Researcher: The target is ClpS, the ATP-dependent Clp protease adapter protein from Gammaproteobacteria.

Target sequence: MGKTSDRLDEQHLAEEQVKDAVRPPSMYKVILINDDYTPMEFVIDVLQKFFSYDVERATQLMLRVHYQGKAVCGIYTAEVAETKAVHVNRYARENEHPLLCTLEKA

Starting nanobody, numbered sequentially rather than by an antibody scheme: QWQLVESGGGLVQAGGSLRLSCTASGFTFSEAIMGWYRQTAGNEREWVAFIIPSGITVYADSVKGRFTISRDNAKNTVYLQMNSLKPEDTAVYYCAATYWGRPSEQHWGQGTPVTVSS

Structure prediction before any mutation:
Amino acid sequence: MGKTSDRLDEQHLAEEQVKDAVRPPSMYKVILINDDYTPMEFVIDVLQKFFSYDVERATQLMLRVHYQGKAVCGIYTAEVAETKAVHVNRYARENEHPLLCTLEKA
Amino acid sequence: QWQLVESGGGLVQAGGSLRLSCTASGFTFSEAIMGWYRQTAGNEREWVAFIIPSGITVYADSVKGRFTISRDNAKNTVYLQMNSLKPEDTAVYYCAATYWGRPSEQHWGQGTPVTVSS
Repeated sequence: MGKTSDRLDEQHLAEEQVKDAVRPPSMYKVILINDDYTPMEFVIDVLQKFFSYDVERATQLMLRVHYQGKAVCGIYTAEVAETKAVHVNRYARENEHPLLCTLEKA
Repeated sequence: QWQLVESGGGLVQAGGSLRLSCTASGFTFSEAIMGWYRQTAGNEREWVAFIIPSGITVYADSVKGRFTISRDNAKNTVYLQMNSLKPEDTAVYYCAATYWGRPSEQHWGQGTPVTVSS
């Protein structure tokens, strides 16, 4: 049952729903980027609020952002990852912080 | 000049306890993220525990429940209480410090060796 997936959006989705011949969906990393201005407590809050981490795990990830310049907060399907990034960035701007949440294909 | 001086290392039997201390100077200790790392021969340093200015602590999975990091801002000192020690905990332990928001540059102590015999 061969199909060319270069005929793209709708046909690819139909093949994915069948599952026998469909590759797994592309996954995306949701990433927080370090900056000099966002308080560490706000980063911890974001990780708890949007990624459901407890305070210790959120603090660990915040420290990874600090030491490595960025950290992966989770890996999701494209729609979920995009929604999380939009929500985090909106929340940061509402609180007047420059914190940046980006996506990267896993 | 950030200065970090570790003490309290030594030889201990498996199941035993040690308390490491790190006395700091040359920076605003109360605003620093303080941590402990360890290094075994032939390997890179690995983080063990951190404590941030608000007092929240984090631990590597391998030490969680056995080690406790704490700080005394009045004495510019961070501690690592190590309980239920295992031979796998044998390493040189380093105190580390940095400020939030800066690049991931760590300041390090000289290290204090810990040997856990079986």

Modeller: All structures and binding effects here are predictions, so experiments might show something different.

Researcher: The first trial changes W to L at binder position 100, in CDR3. The tryptophan hydrogen-bonds to the target's T38 backbone and nestles among P39, M40, V43, M62 and H66. How does the predicted favourability of binding change?

Modeller: It goes down sharply, and the variant cannot be placed reliably on the target. Leucine is hydrophobic but smaller, with no side-chain hydrogen-bond donor, so it probably neither fills the pocket nor engages its edge. The starting design remains the parent sequence.

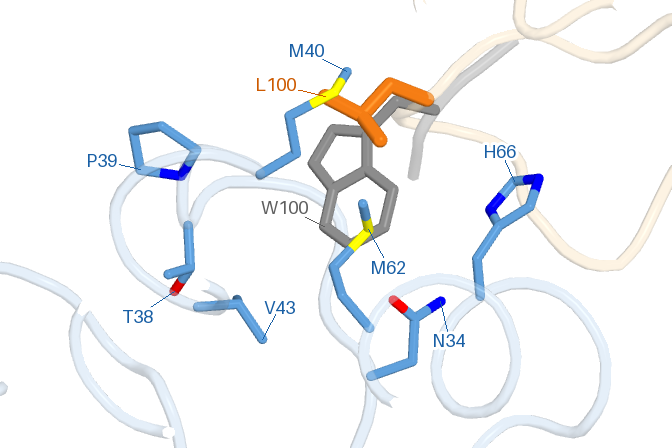
W to L at position 100, overlaid on the earlier pose, with the old side chain gray, the new one orange and target residues including T38, M40, M62 and H66 blue. In every panel, a dashed line is a polar contact in that particular model; some don't hold up in repeat predictions, and the text doesn't count them.

Researcher: In CDR2, V58 rests against target E56, T59 and Q60. Does V to N at position 58 improve predicted affinity?

Modeller: No, predicted affinity drops steeply, with no dependable pose, so valine stays. It likely covers the carbon portions of those polar helix residues, where an amide would shed water without finding good partners.

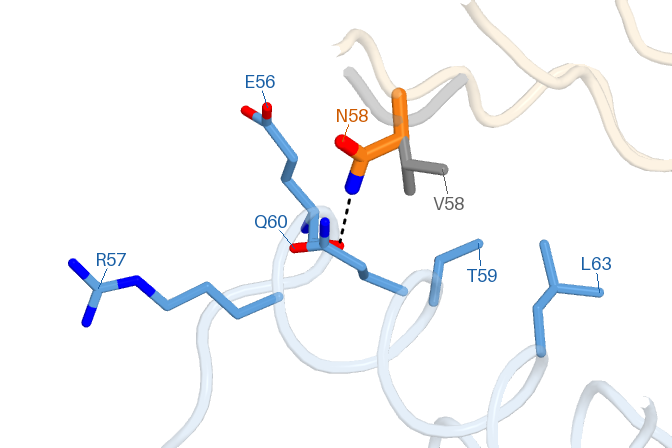
V to N at position 58, with target E56, T59 and Q60.

Researcher: Also in CDR2, P53 contacts target M40, and T57 grazes target E56. By your estimate, do P to I at position 53 and T to Y at position 57 together strengthen, weaken or preserve binding?

Modeller: They weaken it greatly, by this estimate, and neither is kept. The bound arrangement becomes uncertain. Losing proline's rigidity could disturb the loop, as could adding tyrosine's bulk, but their effects cannot be separated.

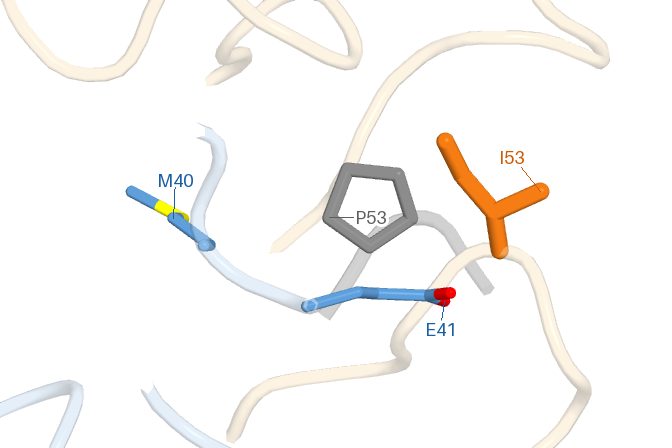
P to I at position 53, with target M40 and E41.

Researcher: R102 in CDR3 only brushes target H66. With R to N at position 102, is the binder predicted to hold more tightly or more loosely than the parent sequence?

Modeller: More tightly, in the prediction, so this becomes the parent sequence. N102 makes just a glancing contact with target D36, which does little to explain the gain.

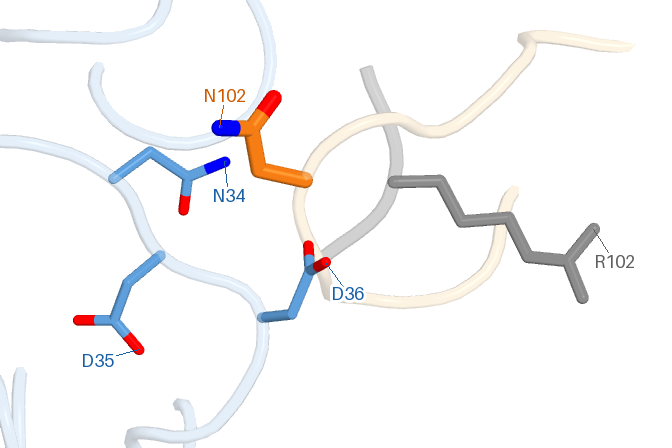
R to N at position 102, with target N34, D35 and D36.

Researcher: I52 in CDR2 lies against target M40, T59 and M62, while the backbone of Y99 in CDR3 hydrogen-bonds to target H66. Does I to K at position 52, with Y to F at position 99, improve modelled binding?

Modeller: No, modelled binding is much worse, no convincing complex emerges, and both are dropped. Burying a lysine charge between methionines is the likelier cause, since phenylalanine could keep a backbone bond, but neither substitution is tested alone.

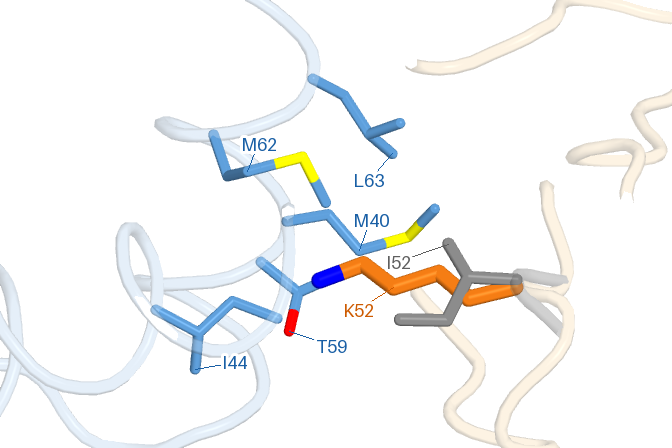
I to K at position 52, overlaid on the earlier pose, with target M40, T59, M62 and L63.

Researcher: The backbone of G101 in CDR3 also hydrogen-bonds to target H66. What is the predicted impact of G to N at position 101 on binding strength?

Modeller: Predicted strength decreases greatly, leaving no trustworthy pose, so the substitution is set aside. In this parent sequence, the loop may rely on glycine's flexibility to present its backbone to the histidine.

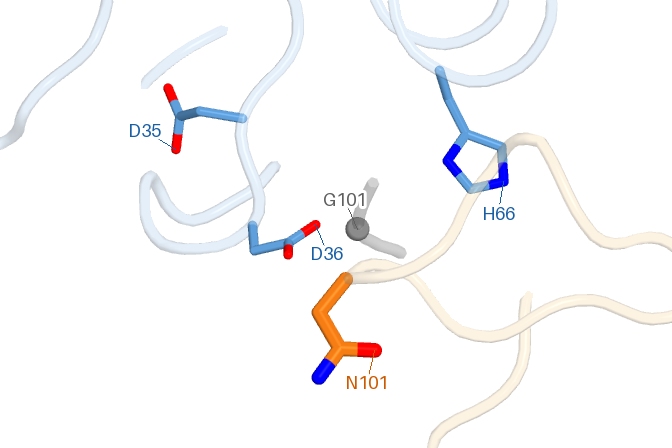
G to N at position 101, overlaid on the earlier pose, with target D35, D36 and H66.

Researcher: S54 in CDR2 just reaches target E41. How does S to Y at position 54 affect the computed favourability of binding?

Modeller: It goes down a long way, and serine stays. The binder has no clear placement. A large aromatic ring may not fit at this edge, though the faint original contact offers little explanation.

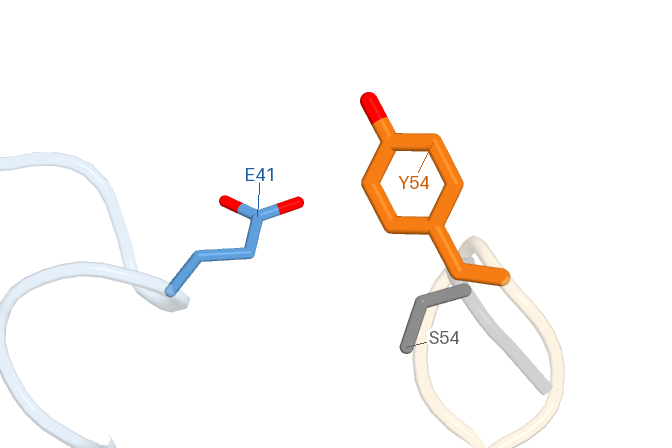
S to Y at position 54, with target E41.

Researcher: Now S to Y at position 54 comes with V to A at position 58. The serine skims target E41, and the valine meets target T59 and Q60. Does predicted affinity improve?

Modeller: No, predicted affinity drops heavily, the pose is unresolved, and the pair is discarded. The tyrosine alone already causes a large loss, so this says little about the alanine.

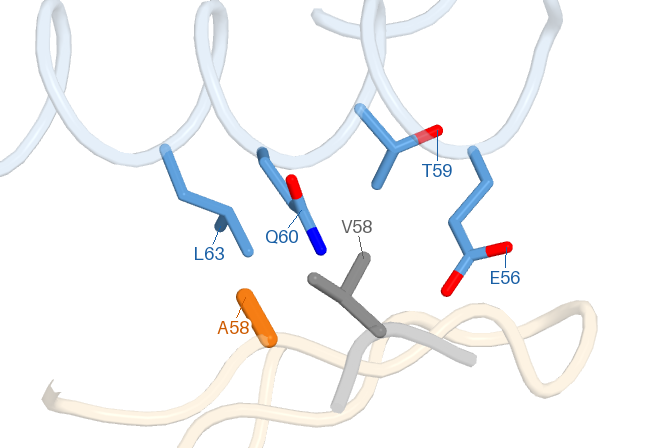
V to A at position 58, with target E56, T59, Q60 and L63.

Researcher: S104 in CDR3 has no consistent target contact. Do you estimate that S to Y at position 104 strengthens, weakens or preserves binding?

Modeller: It weakens it, by this estimate, so the parent sequence stands. Tyrosine finds no lasting partner either, and the contacts don't account for the loss.

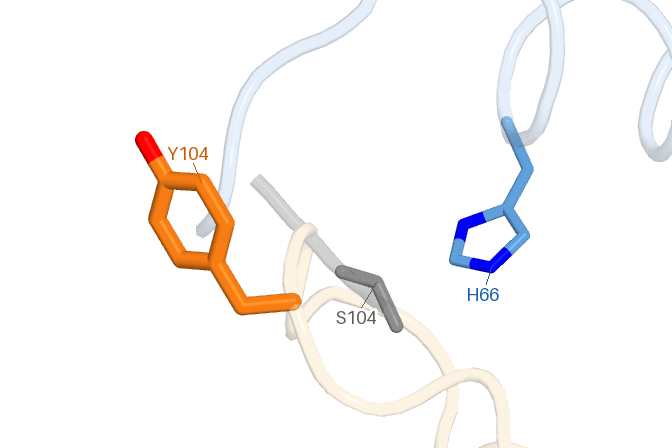
S to Y at position 104, with target H66.

Researcher: I33 in CDR1 leans on target L63, and binder G101 has its backbone bond to target H66. With I to Y at position 33 and G to N at position 101, is modelled binding tighter or looser?

Modeller: Far looser than for the parent sequence, as modelled, and without a credible pose. Both are rejected. The asparagine is enough to do this in the current background, so the tyrosine's own effect is unknown.

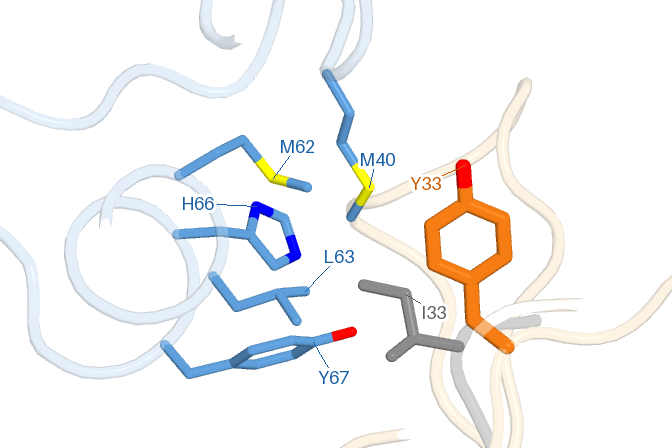
I to Y at position 33, with target M40, L63, H66 and Y67.

Researcher: Binder V58 sits against target T59 and Q60, and P103 in CDR3 lightly meets target D36. Does V to A at position 58, with P to L at position 103, improve predicted binding?

Modeller: No, predicted binding is much worse, with no settled arrangement, and neither carries forward. Alanine may leave a gap against the helix, and removing proline may loosen CDR3. Either or both could be responsible.

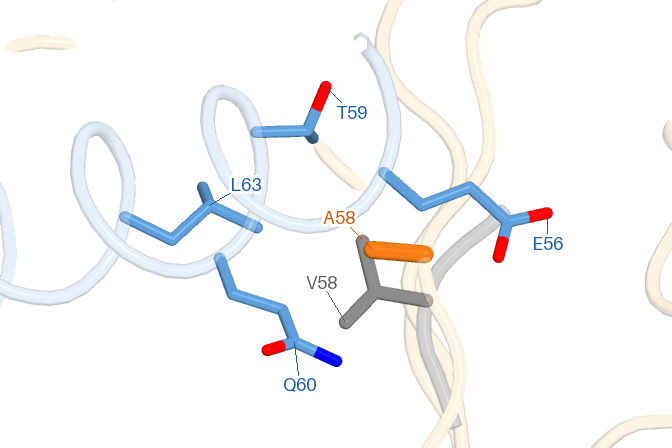
V to A at position 58, shown with target T59, Q60 and L63.

Researcher: Identify the predicted impact of G to Q at position 101, replacing the glycine whose backbone bonds to target H66.

Modeller: Predicted binding strength decreases, so glutamine is not kept. It only grazes target D36, and binder W100 now makes a backbone bond to target H66 instead. Binder V58 gains contact with target E56, but W100 loses target V43, and binder Q106 loses a hydrogen bond to target Y67. The added side chain seems to shift CDR3 at its neighbours' expense.

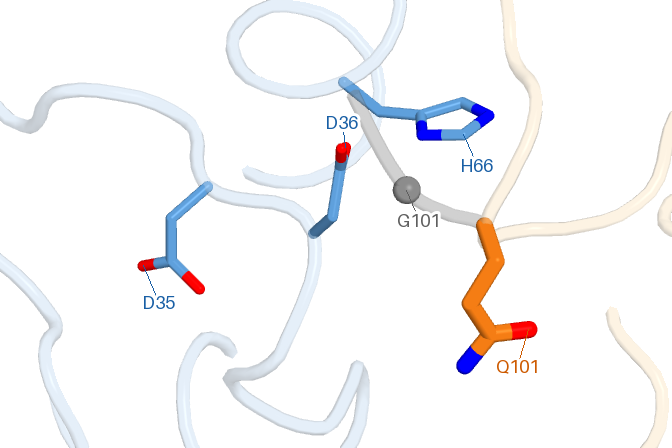
G to Q at position 101, with target D35, D36 and H66.

Researcher: Take G to R at position 101 with N to R at position 102. The glycine bonds to target H66, and the asparagine brushes target D36. How is the computed favourability of binding affected?

Modeller: It goes down, and the parent sequence is unchanged. R101 loses the backbone bond and scarcely reaches target D36, while R102 has no steady partner. Neither forms a salt bridge. The pair also undoes the earlier gain at 102, so R101 cannot take all the blame.

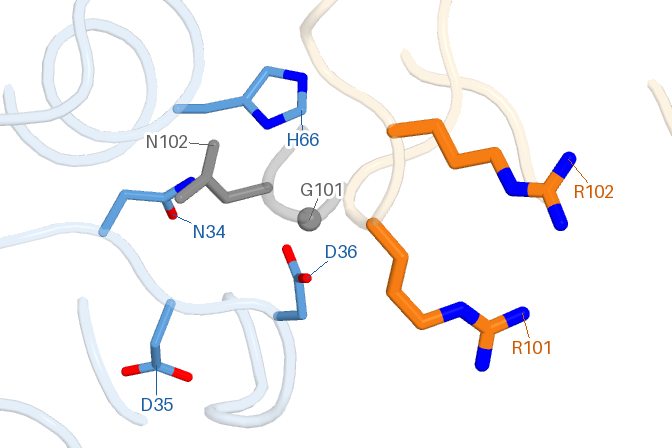
G to R at position 101 and N to R at position 102, with target D35, D36 and H66.

Researcher: Does V to A at position 58 improve predicted affinity on its own, trimming the side chain that meets target T59 and Q60?

Modeller: No, predicted affinity drops sharply and the placement becomes unreliable, so valine stays. Alanine is too small and asparagine too polar, it seems, for a spot that suits a branched hydrophobic group.

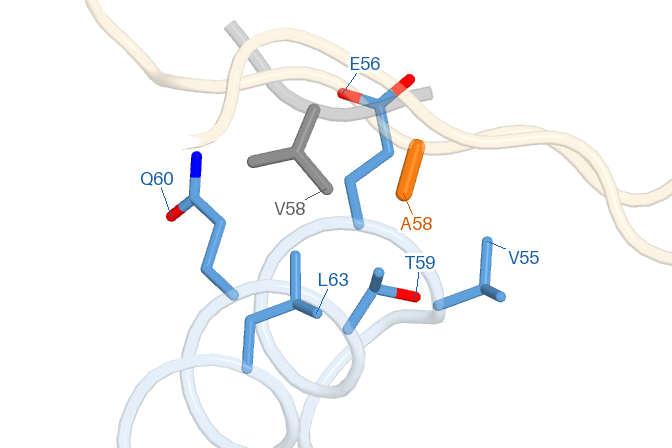
V to A at position 58, with target V55, E56, T59 and Q60.

Researcher: T98 in CDR3 rests against target H66 and Y67. What is your estimate for T to D at position 98: does it strengthen, weaken or preserve binding?

Modeller: It strengthens it greatly, by this estimate, and enters the parent sequence. D98 hydrogen-bonds to both residues while staying against the tyrosine. A carboxylate is a good acceptor for a histidine NH and a tyrosine hydroxyl, which probably explains the gain. Binder I52 also picks up target L63, and binder V58 picks up target E56, while G101 gives up its backbone bond to the histidine.

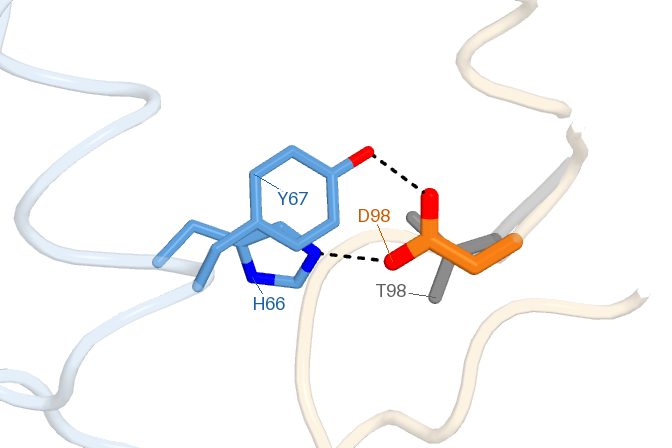
T to D at position 98, with target H66 and Y67.

Researcher: F50 in CDR2 lies against target L63 and Y67, and binder D98 has those new hydrogen bonds. With F to Y at position 50 and D to T at position 98, is predicted binding tighter or looser?

Modeller: Much looser, in the prediction, so F50 and D98 remain. Y50 keeps the same partners, but T98 touches target H66 and Y67 without hydrogen bonds. In the binder, G101 regains its backbone bond and P103 settles against those same target residues, while framework W47 loses target Q60 and V58 loses target E56. Losing the aspartate is the likely cause, though the added hydroxyl is not isolated.

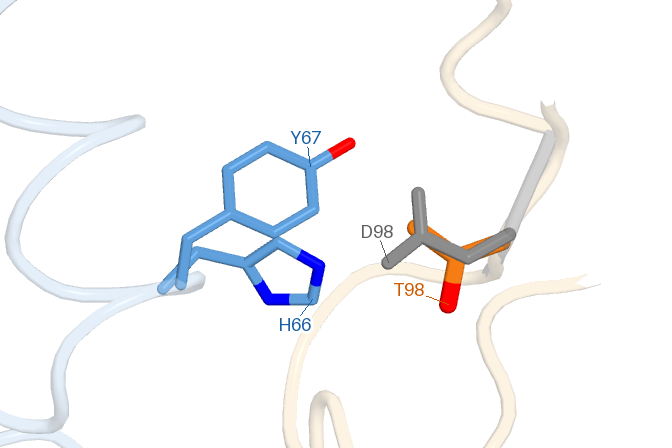
D to T at position 98, with target H66 and Y67.

Researcher: Binder G101 now only skims target D36 and H66, and binder N102 skims that same aspartate. Does G to N at position 101, with N to R at position 102, improve modelled binding?

Modeller: Yes, modelled binding improves, and both join the parent sequence. Each new residue brushes target D36, and R102 also brushes target H66, too lightly to explain the gain or divide the credit. N101 was very costly beside T98 and N102. Perhaps, with D98 holding the histidine, the loop no longer needs glycine's backbone bond, though R102 may matter too.

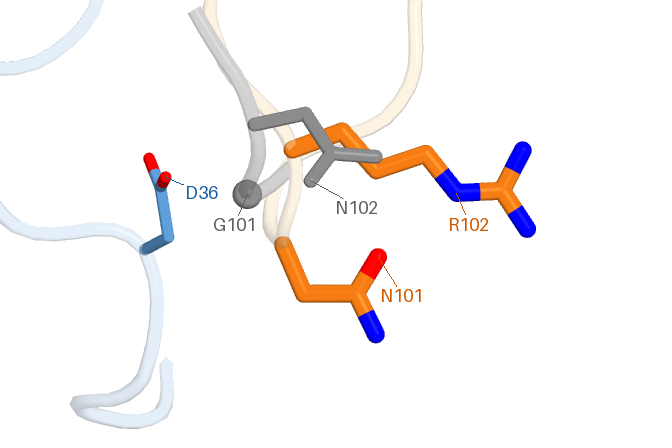
G to N at position 101 and N to R at position 102, with target D36.

Researcher: In this parent sequence, V58 contacts target E56, T59 and Q60. What is the predicted impact of V to A at position 58 here?

Modeller: Predicted binding strength decreases, and valine is retained. Alanine reaches only target Q60. The complex keeps a defined pose this time, suggesting that the altered CDR3 cushions the lost packing.

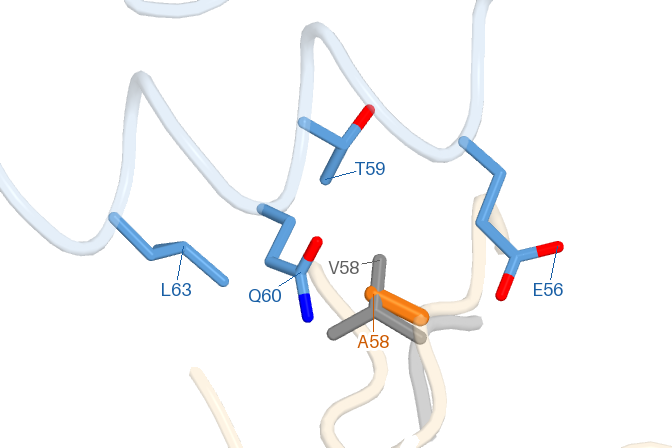
V to A at position 58, alongside target E56, T59 and Q60.

Researcher: Binder S54 now has no regular target contact. How does S to I at position 54 affect the computed favourability of binding?

Modeller: It is essentially unaffected, so serine stays. Isoleucine makes only a faint contact with target E41. This edge position may tolerate moderate bulk without rewarding it, although the costly tyrosine was tried in a different parent sequence.

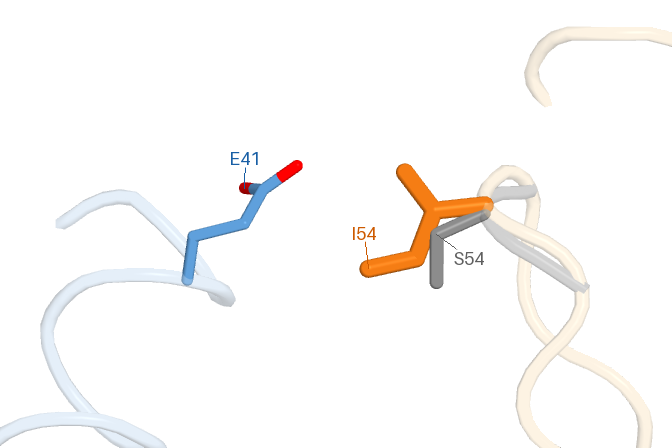
S to I at position 54, with the old binder overlaid on the new pose beside target E41.

Researcher: Which design comes out best overall?

Modeller: The one with T to D at position 98 and G to N at position 101, position 102 having returned to arginine. It is predicted to bind far better than the start, with a confidently modelled interface.

Final sequence: QWQLVESGGGLVQAGGSLRLSCTASGFTFSEAIMGWYRQTAGNEREWVAFIIPSGITVYADSVKGRFTISRDNAKNTVYLQMNSLKPEDTAVYYCAADYWNRPSEQHWGQGTPVTVSS

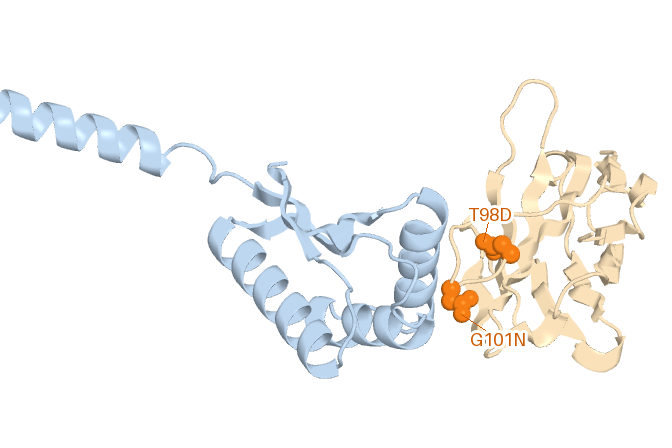
The whole final complex, with the target pale blue, the binder pale orange and side chains that differ from the start as orange spheres.

Researcher: What does this target want from a binder?

Modeller: The predictions favour tryptophan at binder position 100, filling the target pocket around M40, V43 and M62 and bonding to the T38 backbone. They favour aspartate at 98, accepting hydrogen bonds from target H66 and Y67, and valine at 58, covering the target helix at E56, T59 and Q60.

Around these, binder I33, F50, I52 and P53 form a hydrophobic surface over target M40, L63 and Y67, though none was changed alone. From the framework, W47 meets target Q60 and K64 forms a salt bridge with target E56.

The predictions disfavour leucine at 100, a smaller or polar residue at 58, tyrosine at the peripheral positions 54 and 104, and probably a charge at 52. Position 101 depends on its neighbours: they favour glycine alongside T98, and asparagine when it comes with D98 and R102.